# Side-chain swaps in an antibody Fv against ribosomal protein L7Ae

The target is ribosomal protein L7Ae from Eubacteriales: MNQNLKNFYQLLGLSLRAGKLVVGETLCQKAIRMRKAKLVIISEEASPNTLKKFVNMCKYYKTDYVVVGSKEMLGRAVGKGSRTVLAVTDEGLKEALLKQLQNSEMPVRG

The starting Fv, with each chain numbered sequentially: VH: QVQLVQSGAEVKKPGASVKVSCKASGYRFRVSDMNWVRQAPGQGLEWMGWILPLISDTNYAQKVQGRVTMTADTSTSTAYMDLRSLRSDDTAVYYCARISLSLLYRGLDVWGQGTTVTVSS VL: DIVMTQTPLSLSVTPGQPASISCKSSQSLLLPNGSTALYWYLQKPGQPPQLLIYKASNRFSGVPDRFSGSGSGTDFTLKISRVEAEDVGIYYCMQQYDEPYTFGQGTKVEIK

Backbone model:
């Protein structure tokens, strides 16, 4: 796993400890509806039903979201078993997380 | 690396159908939106719709609603655009282009080479 | 549908001189997160379009810094500080605020 992805998961753990990360589908749905979610992270291993629900919900509420990471890695980042959906509630931590993702994956330009 | 390769040019008569393929490689096909954009000769770009392959969720532009079907085969990482009841004004270059859901910029950052479809009577 | 209007539709530029392209949307493209759902693409002769600017003002990876985007709300500008021969082609703005996604008519940039 490259260093930017390691940093991304470490920042998720930090976000949880800072009280700025919501874990699990029910709490993330609430955070989206209350407009507290600043970035929703959906596992690339989410079931089709879960992915459809959260993508549609984020589109409706115009909440930023990304699809990234295995359920195992998201869970380990927050000190728990397998996790499918997380929500970041702080703009600064959102920016830091997105910077690590961007630096870990960039398309090749011709 | 990240690449979209489309099927070859097609010549069709009015009333026929065309199915254009777009084979993806180098990224997570299942969880990226595949968009289709067409360009009539000498004209601008027109968005036709997208498909999210994992869930086969689609959204079509109203102008082509009812005549278009977008599908995806995740086992071959290939997206398809089927346009029916062709008219001469469907003559265009058809592009596939992706939007990655793992990055927030959400631009059409990788495009296929284009497929020319000519509809002539 | 959100209408995107580009001006000018054609631009002939002496090499090394600046160029400026305007794009206006029929409604605000401002998202709740403070970013703007406005994109710029370049289609070079015989090629598919390529992404230049995302979210109104951010250069995509590998895009030269002579390209800059600005604007907010409904009024947007793409600037090329010094036009080079490789910059010829048709420039499109595009909104991704609401579906259907829509493009401007395009601005053809030529070298004179």
């Amino acid at each position: 796993m490259n260093q930017n992805l390691k940093n991304f998961y470490q920042l998720l753990g930090l976000s949880l400890r800072a009280g700025k990360l919501v874990v699990g589908e029910t709490l993330c749905q609430k955070a989206i509806r209350m407009r507290k979610a600043k970035l929703v992270i959906i596992s690339e291993e989410a079931s089709p039903n879960t992915l459809k629900k959260f993508v549609n919900m984020c589109k409706y509420y115009k909440t930023d979201y990304v699809v990234v990471g295995s359920k195992e890695m998201l869970g380990r980042a927050v000190g728990k078993g397998s996790r499918t959906v997380l929500a970041v509630t702080d703009e600064g931590l959102k920016e830091a997380l997105l910077k690590q993702l961007q630096n870990s994956e960039m398309p090749v330009r011709g | 690396q990240v690449q979209l390769v489309q099927s070859g040019a097609e010549v069709k008569k009015p009333g026929a159908s065309v199915k254009v393929s777009c084979k993806a490689s180098g990224y997570r096909f299942r969880v990226s939106d595949m968009n289709w954009v067409r360009q009539a000769p000498g004209q601008g770009l027109e968005w036709m719709g997208w498909i999210l392959p994992l869930i086969s969720d689609t959204n079509y532009a109203q102008k082509v609603q009812g005549r278009v079907t977008m599908t995806a085969d995740t086992s071959t990482s290939t997206a398809y655009m089927d346009l029916r009841s062709l008219r001469s004004d469907d003559t265009a270059v058809y592009y596939c282009a992706r939007i990655s859901l793992s990055l927030l910029y959400r631009g059409l950052d990788v495009w296929g080479q284009g497929t020319t479809v000519t509809v002539s009577s | 549908d959100i209408v995107m209007t580009q001006t000018p539709l054609s631009l002939s530029v002496t090499p090394g001189q600046p160029a400026s392209i305007s794009c206006k949307s029929s409604q605000s493209l401002l998202l709740p997160n403070g970013s703007t759902a406005l994109y710029w693409y370049l289609q070079k002769p015989g090629q598919p379009p390529q992404l230049l600017i995302y979210k109104a003002s951010n250069r995509f990876s590998g895009v030269p810094d002579r390209f800059s985007g600005s604007g907010s709300g409904t009024d947007f500008t793409l600037k090329i500080s010094r036009v080079e021969a490789e910059d010829v082609g048709i420039y499109y703005c595009m909104q991704q605020y609401d579906e259907p996604y829509t493009f401007g008519q395009g601005t053809k940039v030529e070298i004179k």

Every structure and every effect on binding described here comes from computation, with no experiment behind it.

1. Can you tell me how binding shifts, if at all, with heavy Arg28Tyr + Val31Tyr + Ile55Trp? It is predicted to shift sharply downward. In the starting design, heavy Arg28 forms salt bridges with target Glu44 and Glu105, heavy Val31 rests on target Val67, and heavy Ile55 lies against target Pro48 and Lys52. The variant cannot be placed reliably, so lost charge and crowding by aromatic rings are only possible explanations.

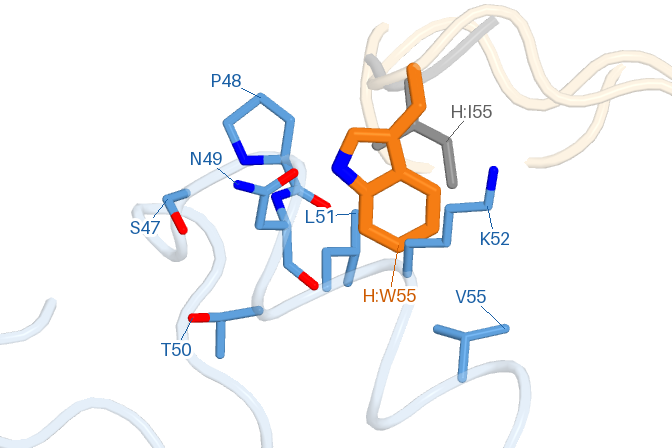
Heavy Ile55Trp, overlaid on the earlier pose near target Pro48 and Lys52, with the old side chain gray, the new one orange and target residues blue. Throughout, dashed lines are the polar contacts of just the one model drawn; the text counts only contacts that most of the models share.

2. Can heavy Arg28Phe + light Pro32Asn + light Phe60Met be regarded as beneficial for engaging the target? No, the set is predicted to be very detrimental. Beforehand, light Pro32 touches target Lys62, and light Phe60 meets target Pro107 and Arg109. Heavy position 28 again loses its charge, but without a trustworthy model of the complex we cannot trace the damage.

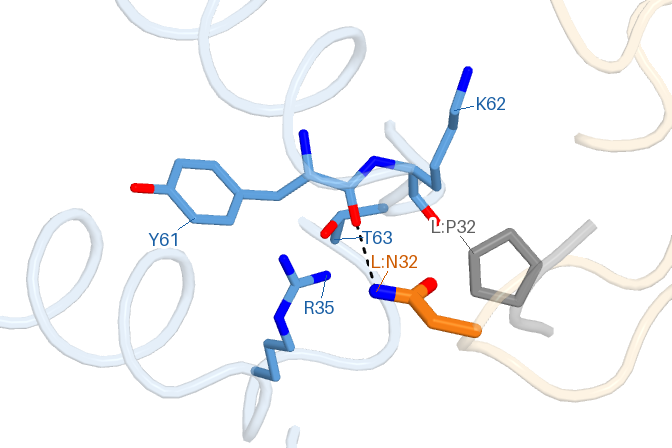
Light Pro32Asn beside target Arg35, Tyr61 and Lys62.

3. Is the light Ser61Asp variant expected to hold the target as well as before? Yes, about as well. The serine has a backbone hydrogen bond with target Arg109, whereas the aspartate finds no lasting partner. That bond near the target's tail seems to matter little, and the starting design remains the running best.

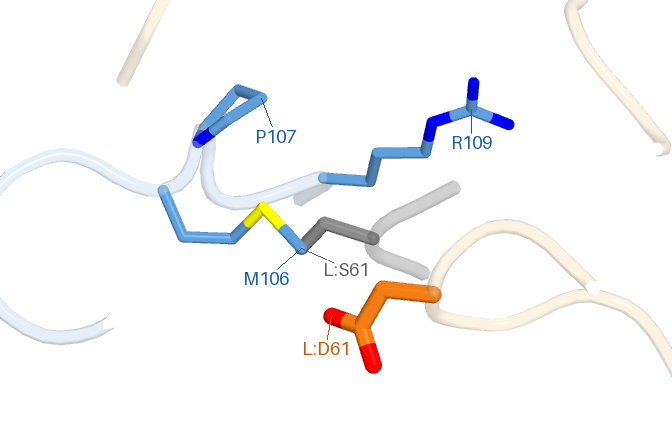
Light Ser61Asp near target Met106, Pro107 and Arg109.

4. With heavy Ser102Val, is binding tightened or loosened? Tightened, by the look of the prediction. This CDR-H3 serine hydrogen-bonds to target Glu105, while valine settles against target Tyr65, Val66 and Leu98, a plausible home for a nonpolar group. The Fv also repositions: heavy Leu101 lets go of target Val67, heavy Arg28 bonds to that residue's backbone, and heavy Asp57 pairs with target Lys52. The gain may owe something to this rearrangement, and the variant becomes the running best.

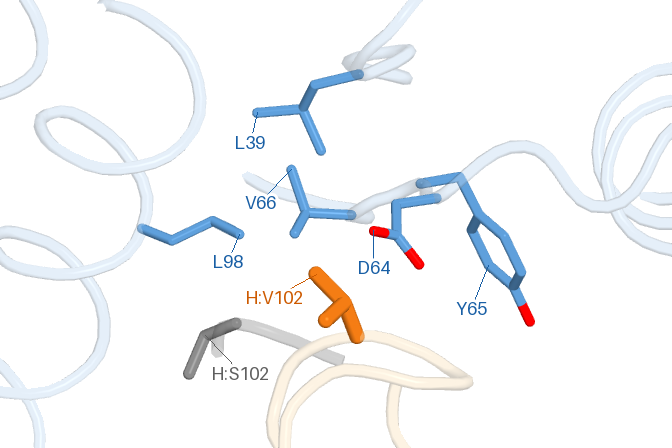
Heavy Ser102Val near target Tyr65, Val66 and Leu98, with the old binder overlaid on the new pose.

5. Which way does binding move, if at all, with heavy Asp57Glu + heavy Leu104Pro + light Pro32Tyr? Far downward, the computation says. Heavy Glu57 keeps the salt bridge to target Lys52, and heavy position 104 only grazes target Asp64 either way. Light position 32 moves from target Lys62 to Arg35, and light Glu99 loses its salt bridge to target Lys59. That loss may contribute, as may altered loop stiffness from adding one proline and removing another.

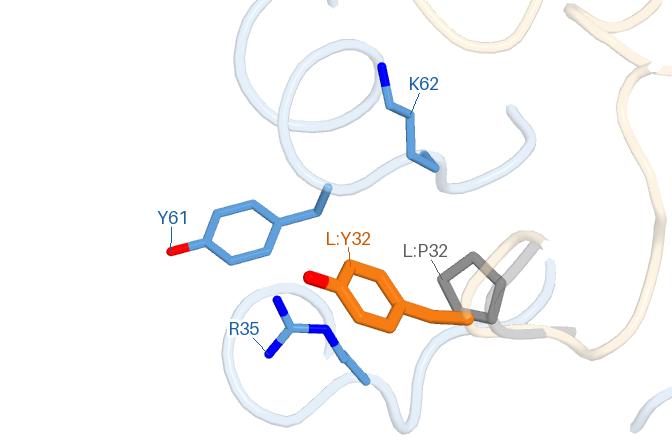
Light Pro32Tyr beside target Arg35, Tyr61 and Lys62.

6. Would you call heavy Val102His + heavy Tyr105Leu + light Asp98Trp beneficial? No, it is strongly detrimental to predicted binding. In the running best, heavy Val102 and Tyr105 both lean on target Leu98, and light Asp98 pairs with target Lys62. No dependable arrangement emerges for the variant, so we can only suspect the disturbed nonpolar patch and the missing charge.

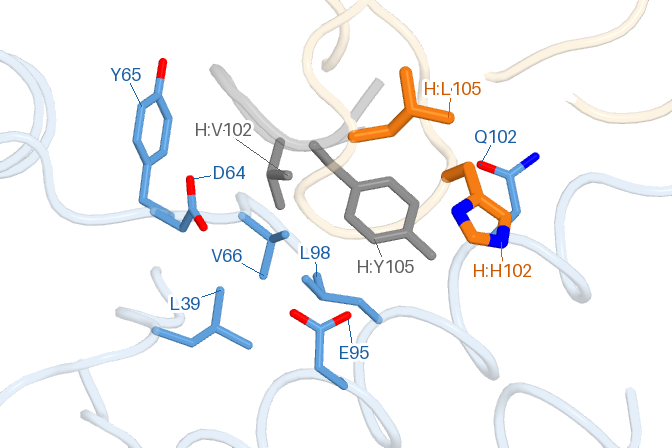
Heavy Val102His + Tyr105Leu, overlaid on the earlier pose near target Tyr65, Val66 and Leu98.

7. Does heavy Leu54Ile keep the modelled hold on the target? Yes, and it even improves it. Leucine at this CDR-H2 position touches target Leu51, and isoleucine reaches target Glu44 as well. Nearby, heavy Leu52 gains contact with target Val55, although heavy Asp57 sits less snugly against target Lys52. Branching closer to the backbone may suit this surface, and the swap joins heavy Val102 in the running best.

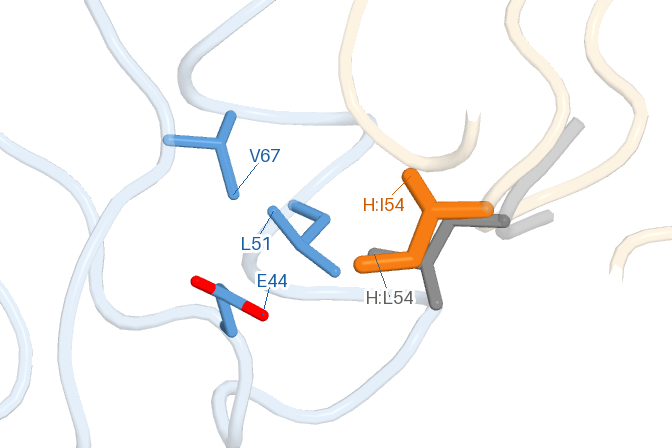
Heavy Leu54Ile among target Glu44, Leu51 and Val67.

8. With heavy Arg30Gly + Leu101Gly + Leu104Ile, does binding tighten or loosen? It loosens greatly in the prediction. The glycines remove heavy Arg30's salt bridge to target Glu44 and heavy Leu101's packing against target Leu101 and Gln102, while heavy position 104 still just brushes target Asp64. The Fv shifts and picks up a salt bridge from light Lys55 to target Asp64, apparently too little compensation.

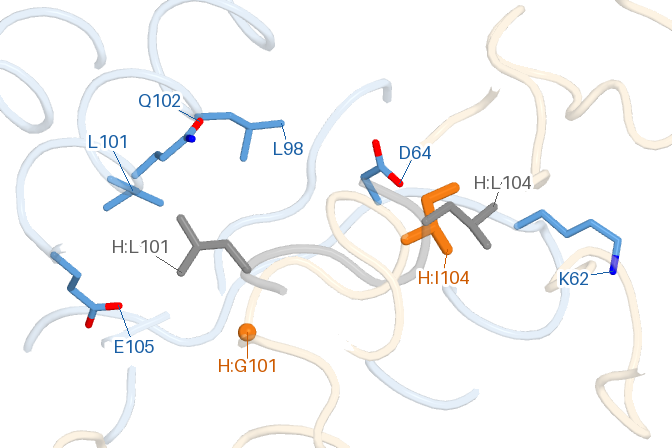
Heavy Leu101Gly + Leu104Ile with target Asp64, Leu101 and Gln102.

9. How does binding shift, if at all, with heavy Arg30Tyr + heavy Trp50Leu + light Asp98Trp? It is computed to fall steeply. Heavy Tyr30 hardly reaches target Glu44, and light Trp98 touches target Lys62 without the aspartate's charge, so both positions give up salt bridges. Heavy Leu50 largely loses the tryptophan's contact with target Lys59. Any of these losses could matter.

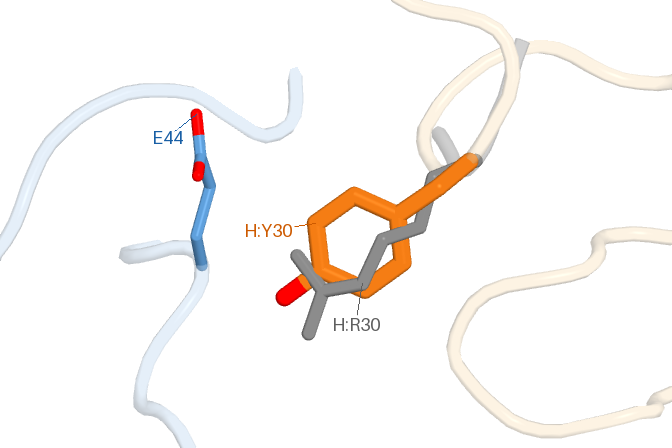
Heavy Arg30Tyr beside target Glu44.

10. Can heavy Arg28Leu be regarded as beneficial? No, it is predicted to be highly detrimental. Arginine pairs with target Glu44 and donates a hydrogen bond to the backbone of target Val67, and a leucine side chain can do neither. Heavy Val31 and Leu101 also lose packing. Since this swap comes alone, we can infer that the CDR-H1 arginine anchors its part of the interface.

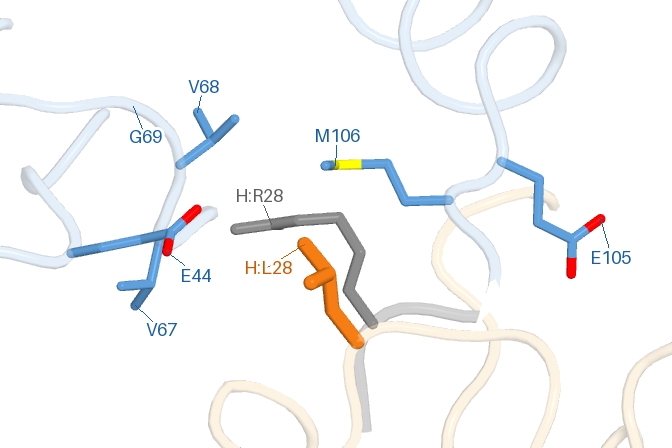
Heavy Arg28Leu near target Glu44, Val67 and Glu105.

11. Is heavy Arg28Gln + heavy Leu101Ile + light Asp98Arg expected to hold on as well as the running best? No, far less well. Heavy Gln28, polar but uncharged, only skims target Glu44 and Val67. Heavy Ile101 loses close contact with target Leu101 and Gln102, and light Arg98 puts a positive charge where an acid paired with target Lys62. A new hydrogen bond from heavy Tyr105 to target Glu95 does not rescue the variant.

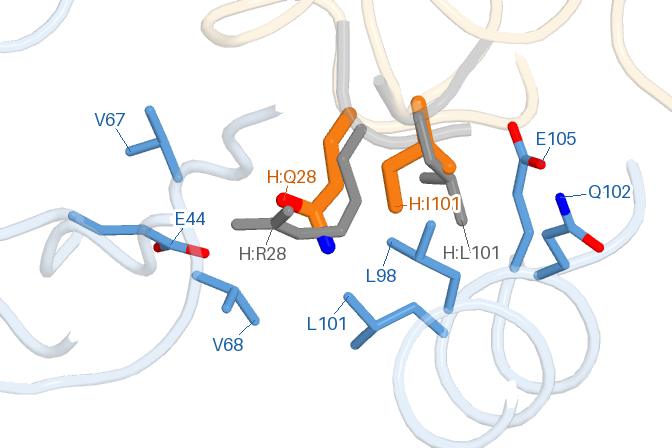
Heavy Arg28Gln + Leu101Ile with target Glu44, Val67, Leu101 and Gln102.

12. With heavy Gly26Leu + Arg98Leu + Arg106Lys, is binding tightened or loosened? Loosened, judging by the model. Heavy positions 26 and 106 stay on the fringes of target Glu105 and Gln102, respectively. The clear change is the loss of heavy Arg98's salt bridge to target Glu105, which makes it the likeliest cause, though it is not tested alone.

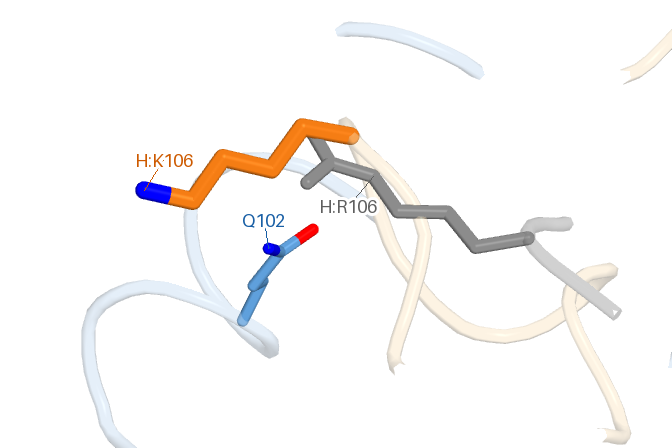
Heavy Arg106Lys near target Gln102, with the old binder overlaid on the new pose.

13. Can you say how binding shifts with light Asn33Asp? It is predicted to stay about level. The asparagine sits loosely by target Asp64, Glu91 and Lys94. Aspartate forms a salt bridge with the lysine but also lies close to both acids, so attraction and repulsion may cancel. The swap is not carried forward.

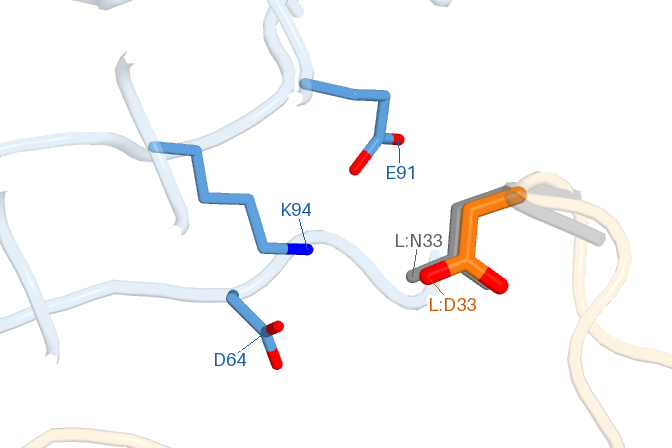
Light Asn33Asp among target Asp64, Glu91 and Lys94.

14. Is heavy Asp57Leu + Val102Gly + Tyr105Trp beneficial for engaging the target? Yes, it is predicted to be, and it becomes the running best. Heavy Leu57 trades a salt bridge with target Lys52 for packing against Lys52 and Val55. Where heavy Tyr105 hydrogen-bonds to target Gln102, tryptophan covers target Leu98 and Gln102 and bonds to Glu95. Heavy Gly102 gives up the valine's close contact with target Asp64 and Leu98, yet heavy Leu103 gains a backbone hydrogen bond to target Asp64, and heavy Asp33 bonds to target Tyr65. Glycine may let CDR-H3 settle differently, but the credit belongs to the set.

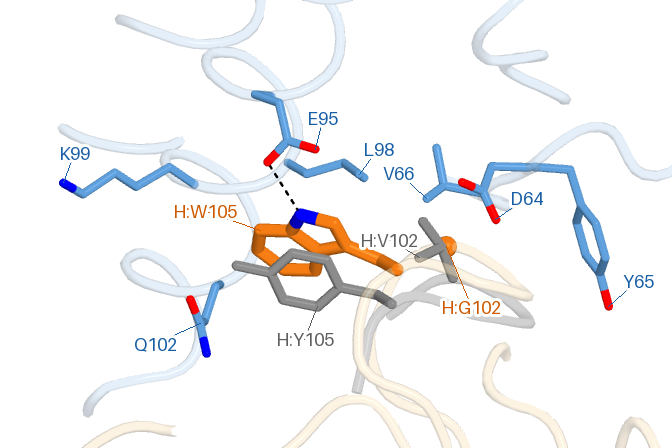
Heavy Val102Gly + Tyr105Trp with target Asp64, Glu95, Leu98 and Gln102.

15. Does heavy Arg106Lys preserve the predicted hold on the target? Yes, just about. The arginine's hydrogen bond to target Gln102 fades to a glancing contact, while heavy Trp105 gains contact with target Lys99. Either the bond is worth little or the new contact offsets it. The running best keeps arginine.

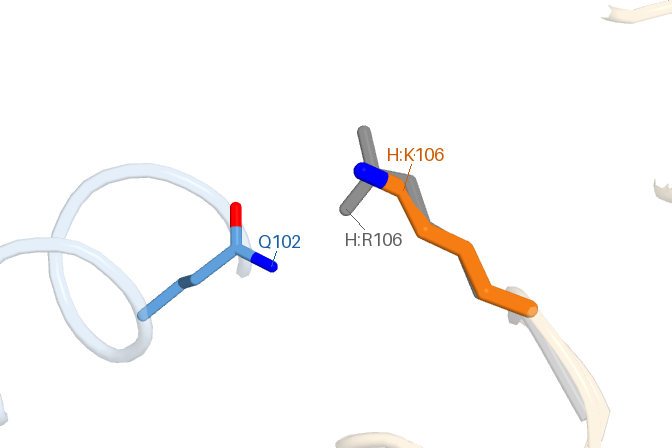
Heavy Arg106Lys beside target Gln102.

16. With heavy Leu104Pro + heavy Arg106Lys + light Pro32Tyr, is binding tighter or looser? Looser, as modelled. Heavy Leu104 rests on target Lys62 and has a backbone hydrogen bond with target Asp64. Proline, which lacks an amide hydrogen, keeps neither, and neighbouring heavy Leu103 loses its backbone bond too. Light Tyr32 bonds to target Arg35 but leaves Lys62, and heavy Lys106 leaves target Gln102. Since the lysine swap is neutral alone, suspicion falls on the other two, which variant 5 also contains.

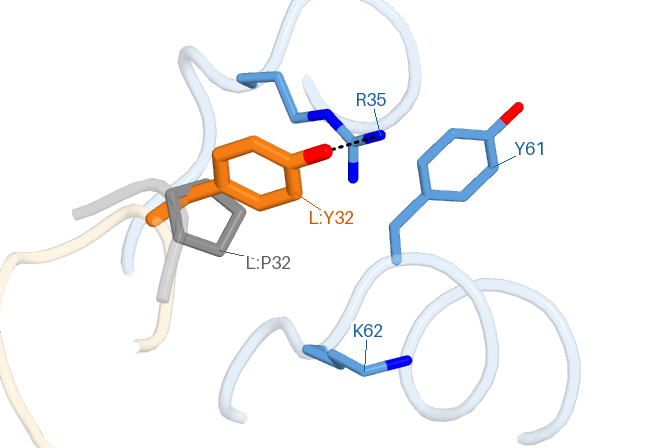
Light Pro32Tyr near target Arg35, Tyr61 and Lys62.

17. How does binding respond, if at all, to heavy Arg30Tyr alone? It shifts downward in the prediction, and the swap is not kept. Tyrosine touches and hydrogen-bonds to target Glu44, but the salt bridge is gone and heavy Val31 loses contact with the same glutamate. A neutral donor seems an incomplete substitute for a positive charge here.

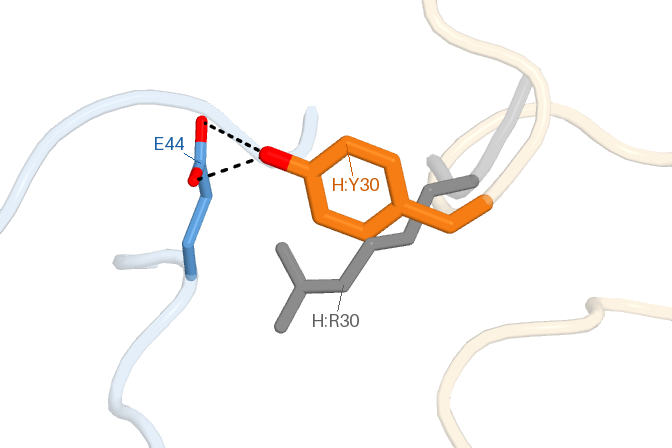
Heavy Arg30Tyr next to target Glu44.

The best design overall is variant 14, which differs from the start by heavy Leu54Ile + Asp57Leu + Ser102Gly + Tyr105Trp. Its interface is modelled with confidence, and its predicted binding is far better than the start's.

Its sequence: VH: QVQLVQSGAEVKKPGASVKVSCKASGYRFRVSDMNWVRQAPGQGLEWMGWILPIISLTNYAQKVQGRVTMTADTSTSTAYMDLRSLRSDDTAVYYCARISLGLLWRGLDVWGQGTTVTVSS VL: DIVMTQTPLSLSVTPGQPASISCKSSQSLLLPNGSTALYWYLQKPGQPPQLLIYKASNRFSGVPDRFSGSGSGTDFTLKISRVEAEDVGIYYCMQQYDEPYTFGQGTKVEIK

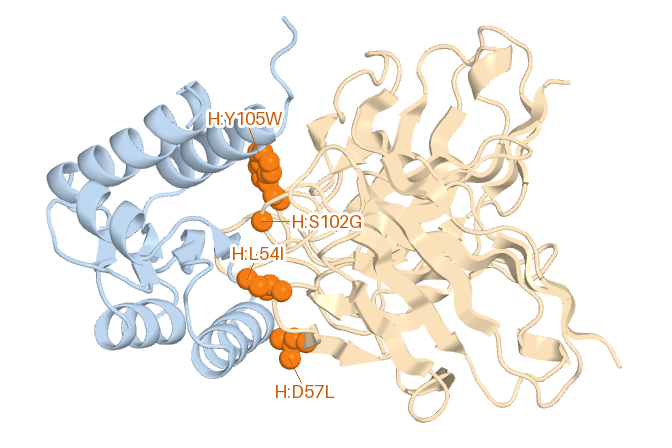
The whole final complex, with the target pale blue, the binder pale orange and the side chains that differ from the start as orange spheres.

So what does this target want from a binder? The predictions favor arginines at heavy positions 28 and 30, facing target Glu44, and single swaps support both. Combined swaps suggest keeping heavy Arg98 opposite target Glu105 and light Asp98 opposite target Lys62. In the final model, target Lys59 also has acidic partners in heavy Asp33 and light Glu99, with heavy Trp50 alongside.

Against the target's helices, the predictions favor nonpolar side chains: heavy Ile54, Ile55 and Leu57 along target Pro48 to Val55, and heavy Leu101 and Trp105 along target Leu98 to Gln102. Heavy position 102 does better with valine than serine, and accepts glycine in the company of heavy Leu57 and Trp105, where the backbone of heavy Leu103 and Leu104 bonds to target Asp64.

The predictions disfavor neutral replacements for the CDR-H1 arginines, and combinations that put proline at heavy 104 with tyrosine at light 32. They show little to gain from lysine at heavy 106, aspartate at light 61, or aspartate at light 33, where the target presents both charges together.